Researcher: The target is an HTH araC/xylS-type domain-containing protein from Betaproteobacteria, possibly just one domain of it: MAAQSGCTADHLSHVFARSTGEHLVAYINRLRLALAAQLLQDTSMAAKQVAWACGFASQSYFSRAFIQHHGMTPTAWRASRHTTRA

The starting binder is a nanobody: QVQLAESGGGLVQPGGSLRLSCSASGGLDGISVVGWYRQAPGKQRELVASIRLLFLPGTNYADSVKGRFTISRDNVEKRVYLEMNNLKPEDTAVYYCNAIFQLKQYWGQGTQVTVSS

Predicted starting complex, target first:
Amino acid sequence: MAAQSGCTADHLSHVFARSTGEHLVAYINRLRLALAAQLLQDTSMAAKQVAWACGFASQSYFSRAFIQHHGMTPTAWRASRHTTRA
Amino acid sequence: QVQLAESGGGLVQPGGSLRLSCSASGGLDGISVVGWYRQAPGKQRELVASIRLLFLPGTNYADSVKGRFTISRDNVEKRVYLEMNNLKPEDTAVYYCNAIFQLKQYWGQGTQVTVSS
């Protein structure tokens, strides 16, 4: 789709939602949470640092979004990945 | 796709200094965060330092390296550096560059840093 006339964040979000069935912000946050899960698994990085690197405004927002998406806290997620190695 | 290359590792005596360099194929354009991580044998990769290149610039350091290590970018050379001063044997590890591009992470192959007398 040509990015013509007045492509604002709101305009792009509406076009994206019509073509994909998913709001642009929700799609981007899904990608951020997938990245966060990878960093938690691949490193010993603290959750605050993961939130910072993935572009979340705060650790508390990140933790809530992570729980909503992955079904558990970032700390529990990392623990569950390492527990399966025992 | 981003390919990362680290350089600047080596053998140094305690108290010495090294500067690591990370380059990315296509330069730094579009990379939102670059981080340095290190991994000692038998351990997970731990964050050493990271720098945000887009939006809200900023740096972040592990407590164990604060005051000794500095992460920076060079816009002319299109590289990210880790200056490591007052090196200690505990800093011995393979150091990896990590870049976040389009919400995906990419890793370099690593460069060995050994601090030994």

Where do they meet?

Modeller: Every structure and outcome here reflects a computed view of the interface, not a laboratory measurement. Numbering runs sequentially along each chain, without an antibody scheme.

The site is mostly helical. The binder's CDR3 lies against target L31, R32, L35 and A53 and hydrogen-bonds to D42, while CDR1 meets target A53 and CDR2 meets target W52. Framework residues cover the target's T43 to M45 loop. Each step starts from the reference, the best design so far.

Researcher: The first step changes the binder by V33T, R52G and T59S. V33 rests on target A53, R52 lies against target W52, and T59 grazes that ring. Is the variant expected to keep, gain or lose binding?

Modeller: Likely to lose a great deal, with no reliable placement on the target. Glycine removes a side chain from the tryptophan and threonine makes a nonpolar contact more polar, so either could contribute.

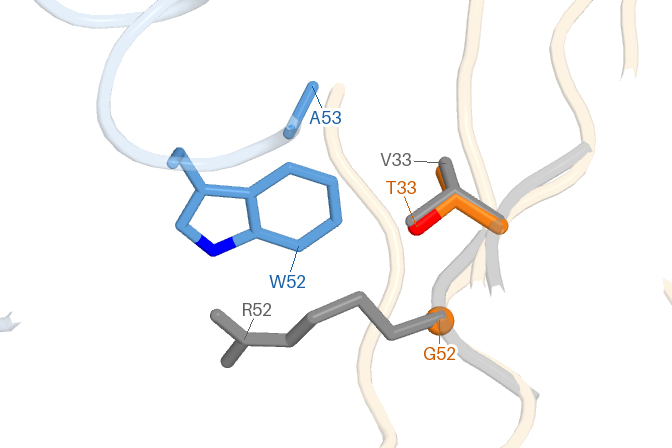
V33T and R52G overlaid on the earlier pose near target W52 and A53, with old side chains gray, new ones orange and target residues blue. Only one of the repeated predictions is pictured each time, with dashes for its possible hydrogen bonds; the description keeps to bonds found in a majority of the models.

Researcher: Do V33D and L103R make a weaker binder? V33 touches target A53, and L103 touches target L31 and R32.

Modeller: Yes, far weaker in the prediction, and its position is uncertain. Both changes put charge into nonpolar contacts, and target R32 may repel the arginine.

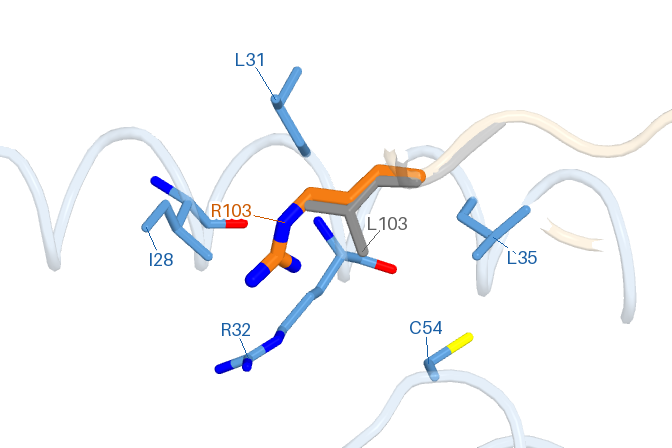
L103R overlaid on the earlier pose near target L31 and R32.

Researcher: With R52K and Q102L, does the binder hold on more tightly? R52 lies against target W52, and Q102 has no consistent partner.

Modeller: Seemingly not; its modelled grip loosens sharply, leaving no dependable arrangement. Lysine keeps the charge and Q102 has no steady contact to lose, so the contacts do not explain this.

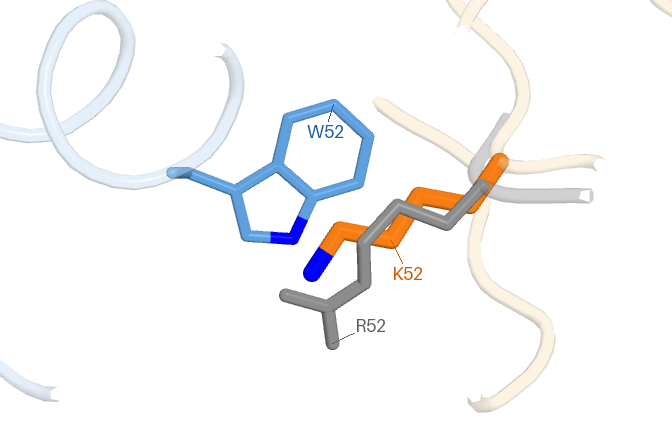
R52K beside target W52.

Researcher: Are S50N, I51V and R52K together deleterious? S50 and I51 only brush target W52, while R52 rests on it.

Modeller: No, they are predicted to be advantageous, and this becomes the reference. N50 and K52 both lie against target W52, while V51 remains marginal. The longer asparagine may help enclose the ring, though no change is isolated. R52K appears in the previous loss too, so its companions evidently matter.

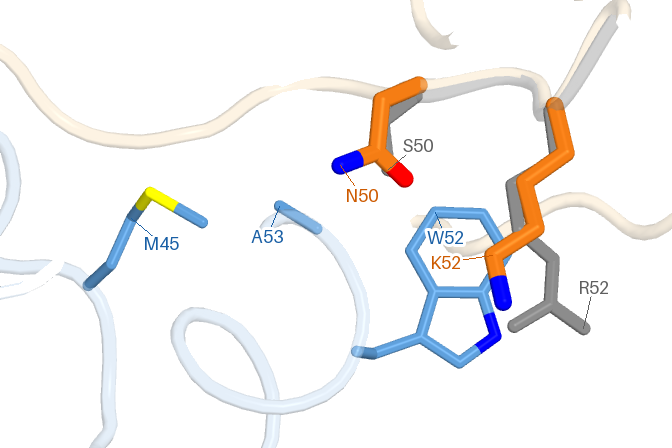
S50N and R52K near target M45, W52 and A53.

Researcher: V33 touches target A53, and Q105 touches target L35 and hydrogen-bonds to D42. Should V33F with Q105L keep, gain or lose binding?

Modeller: It is expected to keep about the same binding, so neither change is carried forward. F33 reaches target M45, W52 and A53, L105 meets target L39, and binder K52 gains a hydrogen bond to the target W52 backbone. Those gains may be offset by losing Q105's contacts and the one between binder L47 and target Q49.

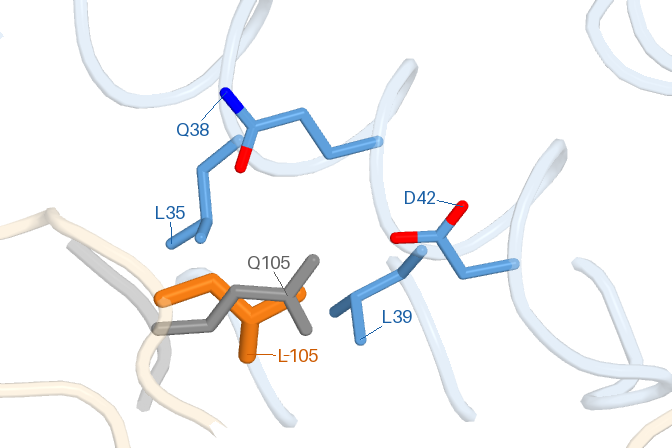
Q105L near target L35, Q38, L39 and D42.

Researcher: Do N50W, K52M and L103V weaken binding? N50 and K52 touch target W52, and L103 meets target L31 and R32.

Modeller: Yes, predicted binding is much weaker, with no trustworthy pose. Tryptophan may crowd the target's ring, methionine removes a charge, and valine may fall short of the helix. Their effects cannot be separated.

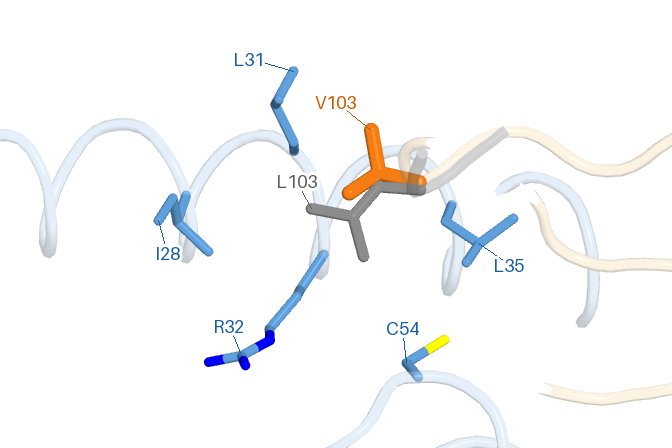
L103V overlaid on the earlier pose near target L31, R32 and L35.

Researcher: Does K52M with L103I give a tighter hold? Again, the lysine meets target W52 and the leucine meets target L31 and R32.

Modeller: Seemingly not; the computed hold is far looser and the placement unresolved. Both changes roughly preserve size, so the lysine's charged tip or the leucine's shape may matter.

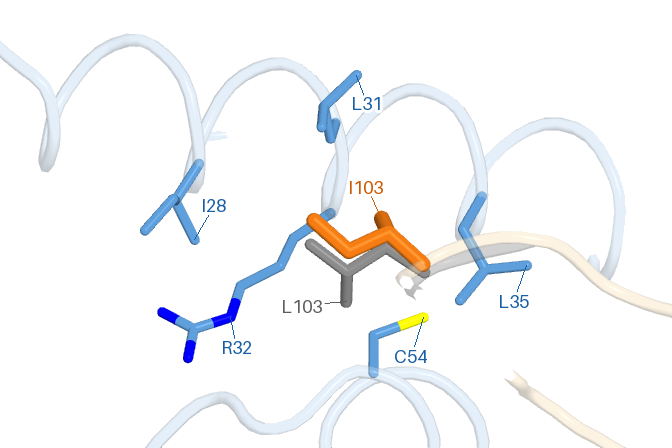
L103I overlaid on the earlier pose near target I28, L31 and R32.

Researcher: Is L103I deleterious when paired with N50I? L103 sits on target L31 and R32, and N50 on target W52.

Modeller: Yes, severely so in the prediction, which cannot place the binder reliably. Isoleucine branches nearer the backbone than leucine and may fit poorly at 103. Two losses share that change, but each also alters a contact with target W52.

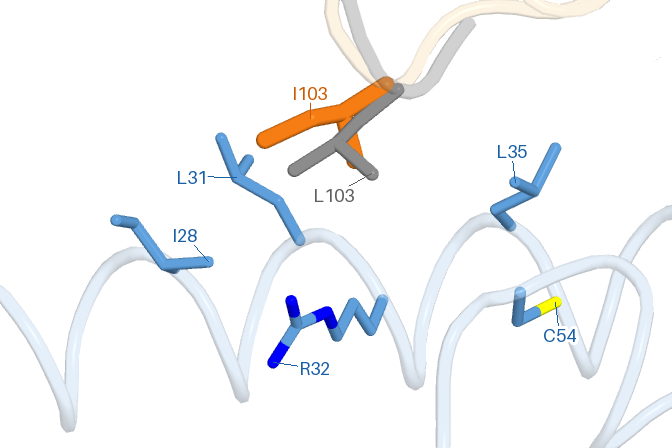
L103I overlaid on the earlier pose beside target L31, R32 and L35.

Researcher: What happens to binding with V34M, N50S and K52R? V34 has no steady partner, while N50 and K52 contact target W52.

Modeller: It is expected to fall. R52 still lies against the tryptophan, but S50 only skims it, and M34 makes no lasting contact. Restoring the starting residues at 50 and 52 plausibly undoes the earlier gain, although M34 could contribute.

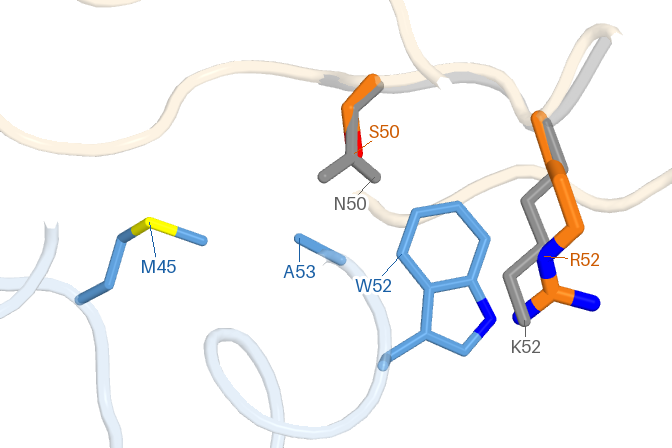
N50S and K52R near target M45, W52 and A53.

Researcher: Does K52R with G58W make a weaker binder? K52 rests on target W52, which G58 hardly reaches.

Modeller: Yes, it is predicted to be far weaker. Yet R52 and W58 both lie against target W52, so the contacts do not explain the loss. More bulk around that ring is not necessarily useful.

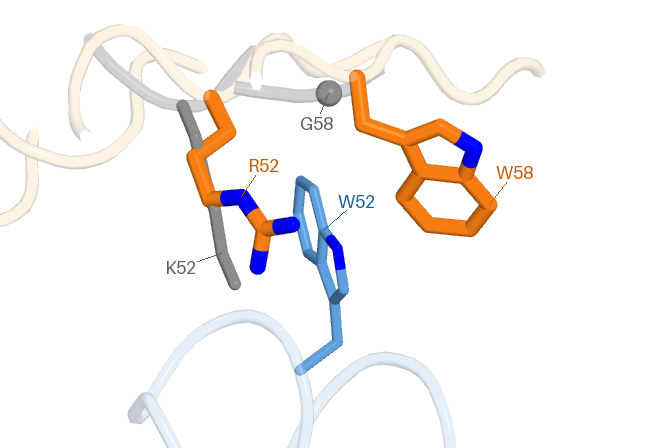
K52R and G58W beside target W52.

Researcher: Do N50D, V51I and K52F tighten the grip? N50 and K52 contact target W52, and V51 grazes it.

Modeller: Seemingly not; the modelled grip loosens greatly, with no clear binding position. Adding a negative charge while removing a positive one may suit the electron-rich tryptophan ring poorly.

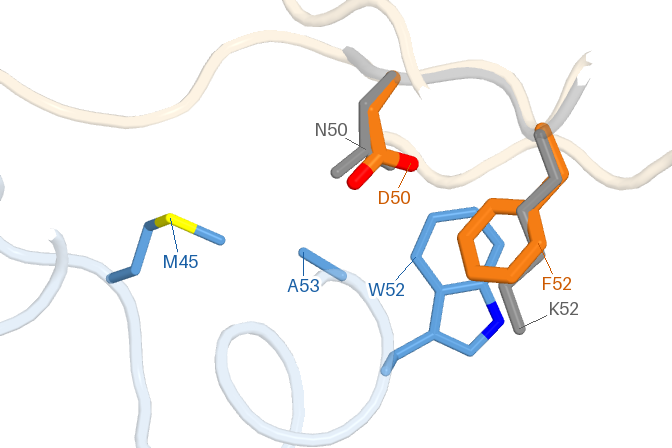
K52F and N50D overlaid on the earlier pose near target M45, W52 and A53.

Researcher: Are L103H and K104E deleterious? L103 meets target L31 and R32, while K104 brushes target L35.

Modeller: Yes, they are predicted to be strongly deleterious, and no convincing complex emerges. Histidine may be too polar for this patch, and the neighbouring charge reversal could also hurt.

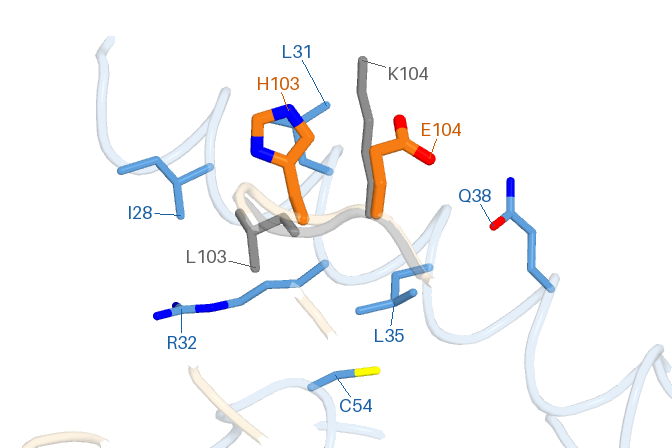
L103H and K104E overlaid on the earlier pose near target L31, R32, L35 and Q38.

Researcher: I100 touches target L35 and A53, and L103 touches target L31 and R32. Would I100L with L103M keep, gain or lose binding?

Modeller: The expected loss is large, and the pose is uncertain. Both replacements remain hydrophobic and similar in size, which suggests that shape matters at one or both positions.

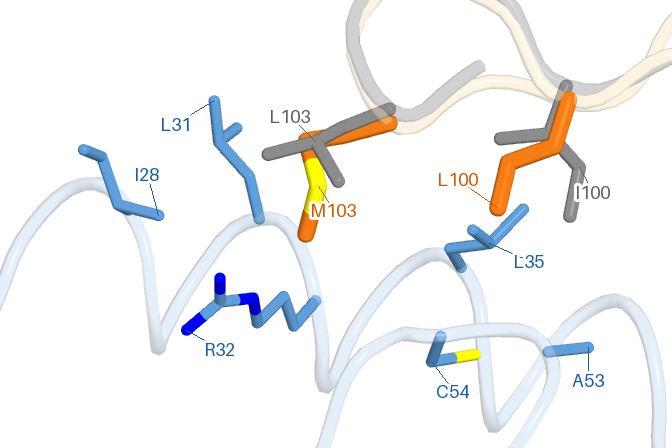
L103M and I100L overlaid on the earlier pose near target L31, R32, L35 and A53.

Researcher: Is the binder weaker with K52L, I100F and L103W? K52 contacts target W52, I100 target L35 and A53, and L103 target L31 and R32.

Modeller: Yes, much weaker as modelled, without a settled placement. Two large rings may overcrowd the CDR3 contact, and losing the lysine is another possible cause.

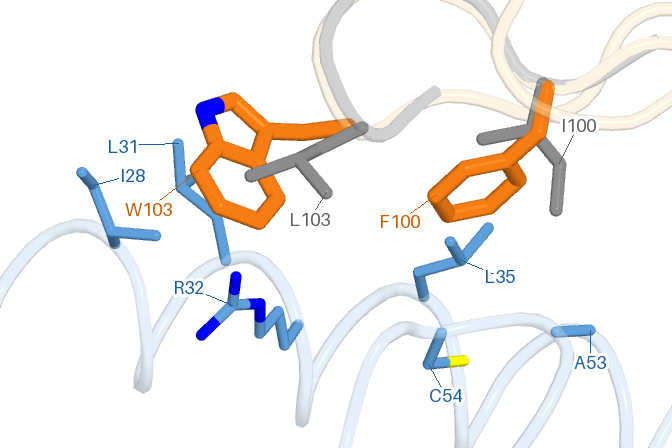
L103W and I100F overlaid on the earlier pose near target L31, R32, L35 and A53.

Researcher: Does L103F with Q105L hold on more tightly? L103 meets target L31 and R32, and Q105 touches target L35 and hydrogen-bonds to D42.

Modeller: Seemingly yes; predicted binding improves, and this becomes the reference. F103 keeps target L31 and R32 and adds I28, while L105 lies along target L35, Q38 and L39. Binder W107 now hydrogen-bonds to target D42, and binder K52 to the target W52 backbone.

The pair probably covers the helix's nonpolar face more fully while D42 still has a partner. Q105L also appears in the neutral step with V33F, but neither it nor L103F is tested alone, so the credit belongs to the pair.

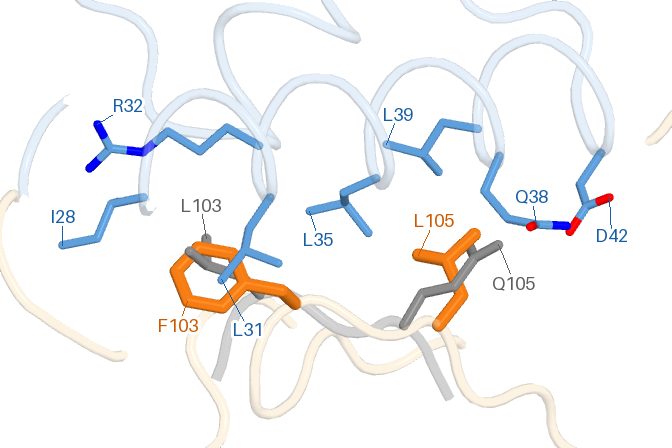
L103F and Q105L near target I28, L31, R32, L35, Q38, L39 and D42.

Researcher: Are N50Y, K52V and F103D deleterious? N50 and K52 touch target W52, K52 also bonds to its backbone, and F103 covers target I28, L31 and R32.

Modeller: Yes, predicted binding drops steeply, and the binder has no dependable position. Aspartate brings charge to a largely nonpolar patch, valine cannot make lysine's side-chain hydrogen bonds, and tyrosine may crowd the tryptophan. Any of these could contribute.

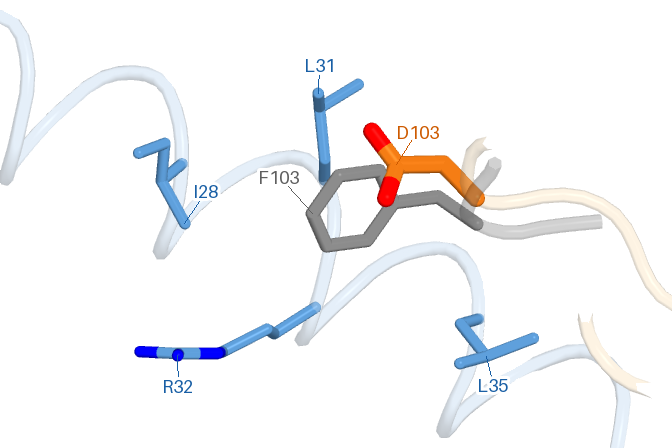
F103D overlaid on the earlier pose near target I28, L31, R32 and L35.

Researcher: Which design is best overall?

Modeller: The one carrying S50N, I51V, R52K, L103F and Q105L. It is predicted to bind far better than the start, with a confidently modelled interface: QVQLAESGGGLVQPGGSLRLSCSASGGLDGISVVGWYRQAPGKQRELVANVKLLFLPGTNYADSVKGRFTISRDNVEKRVYLEMNNLKPEDTAVYYCNAIFQFKLYWGQGTQVTVSS

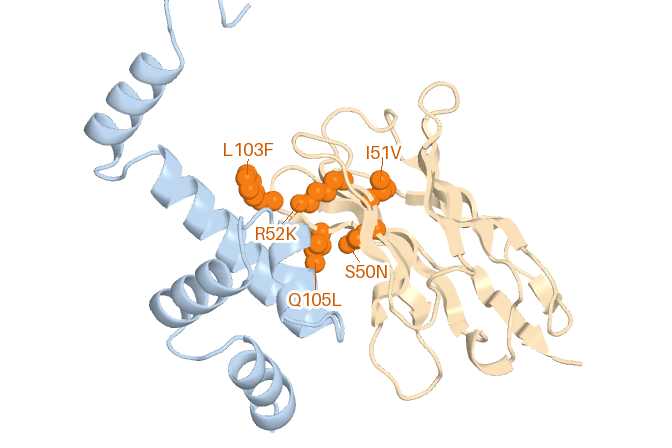
The final complex, with the target pale blue, the binder pale orange and side chains that differ from the start as orange spheres.

Researcher: What does this target want from a binder?

Modeller: The predictions favor well-fitted hydrophobic side chains along the target helix from I28 to L39, supplied by binder I100, F103 and L105. Around target W52, they favor a modest polar asparagine at binder position 50 and a lysine at 52 that can reach the target backbone, alongside binder N60.

The framework carries the rest, though no step tests alternatives there. Binder Y37 and L47 cover target M45, binder R45 pairs backbones with target S44, and binder Q44 and W107 touch target T43 while hydrogen-bonding to target H82 and D42, respectively.

The predictions disfavor variants with charged or polar residues at binder position 103, and also those with valine, isoleucine, methionine or tryptophan there. The same goes for leucine or phenylalanine at 100, bulky or acidic residues at 50, uncharged ones at 52, and threonine or aspartate at 33. Every step combines changes, so these are inferences, but they point to matching shape and polarity over simply adding bulk.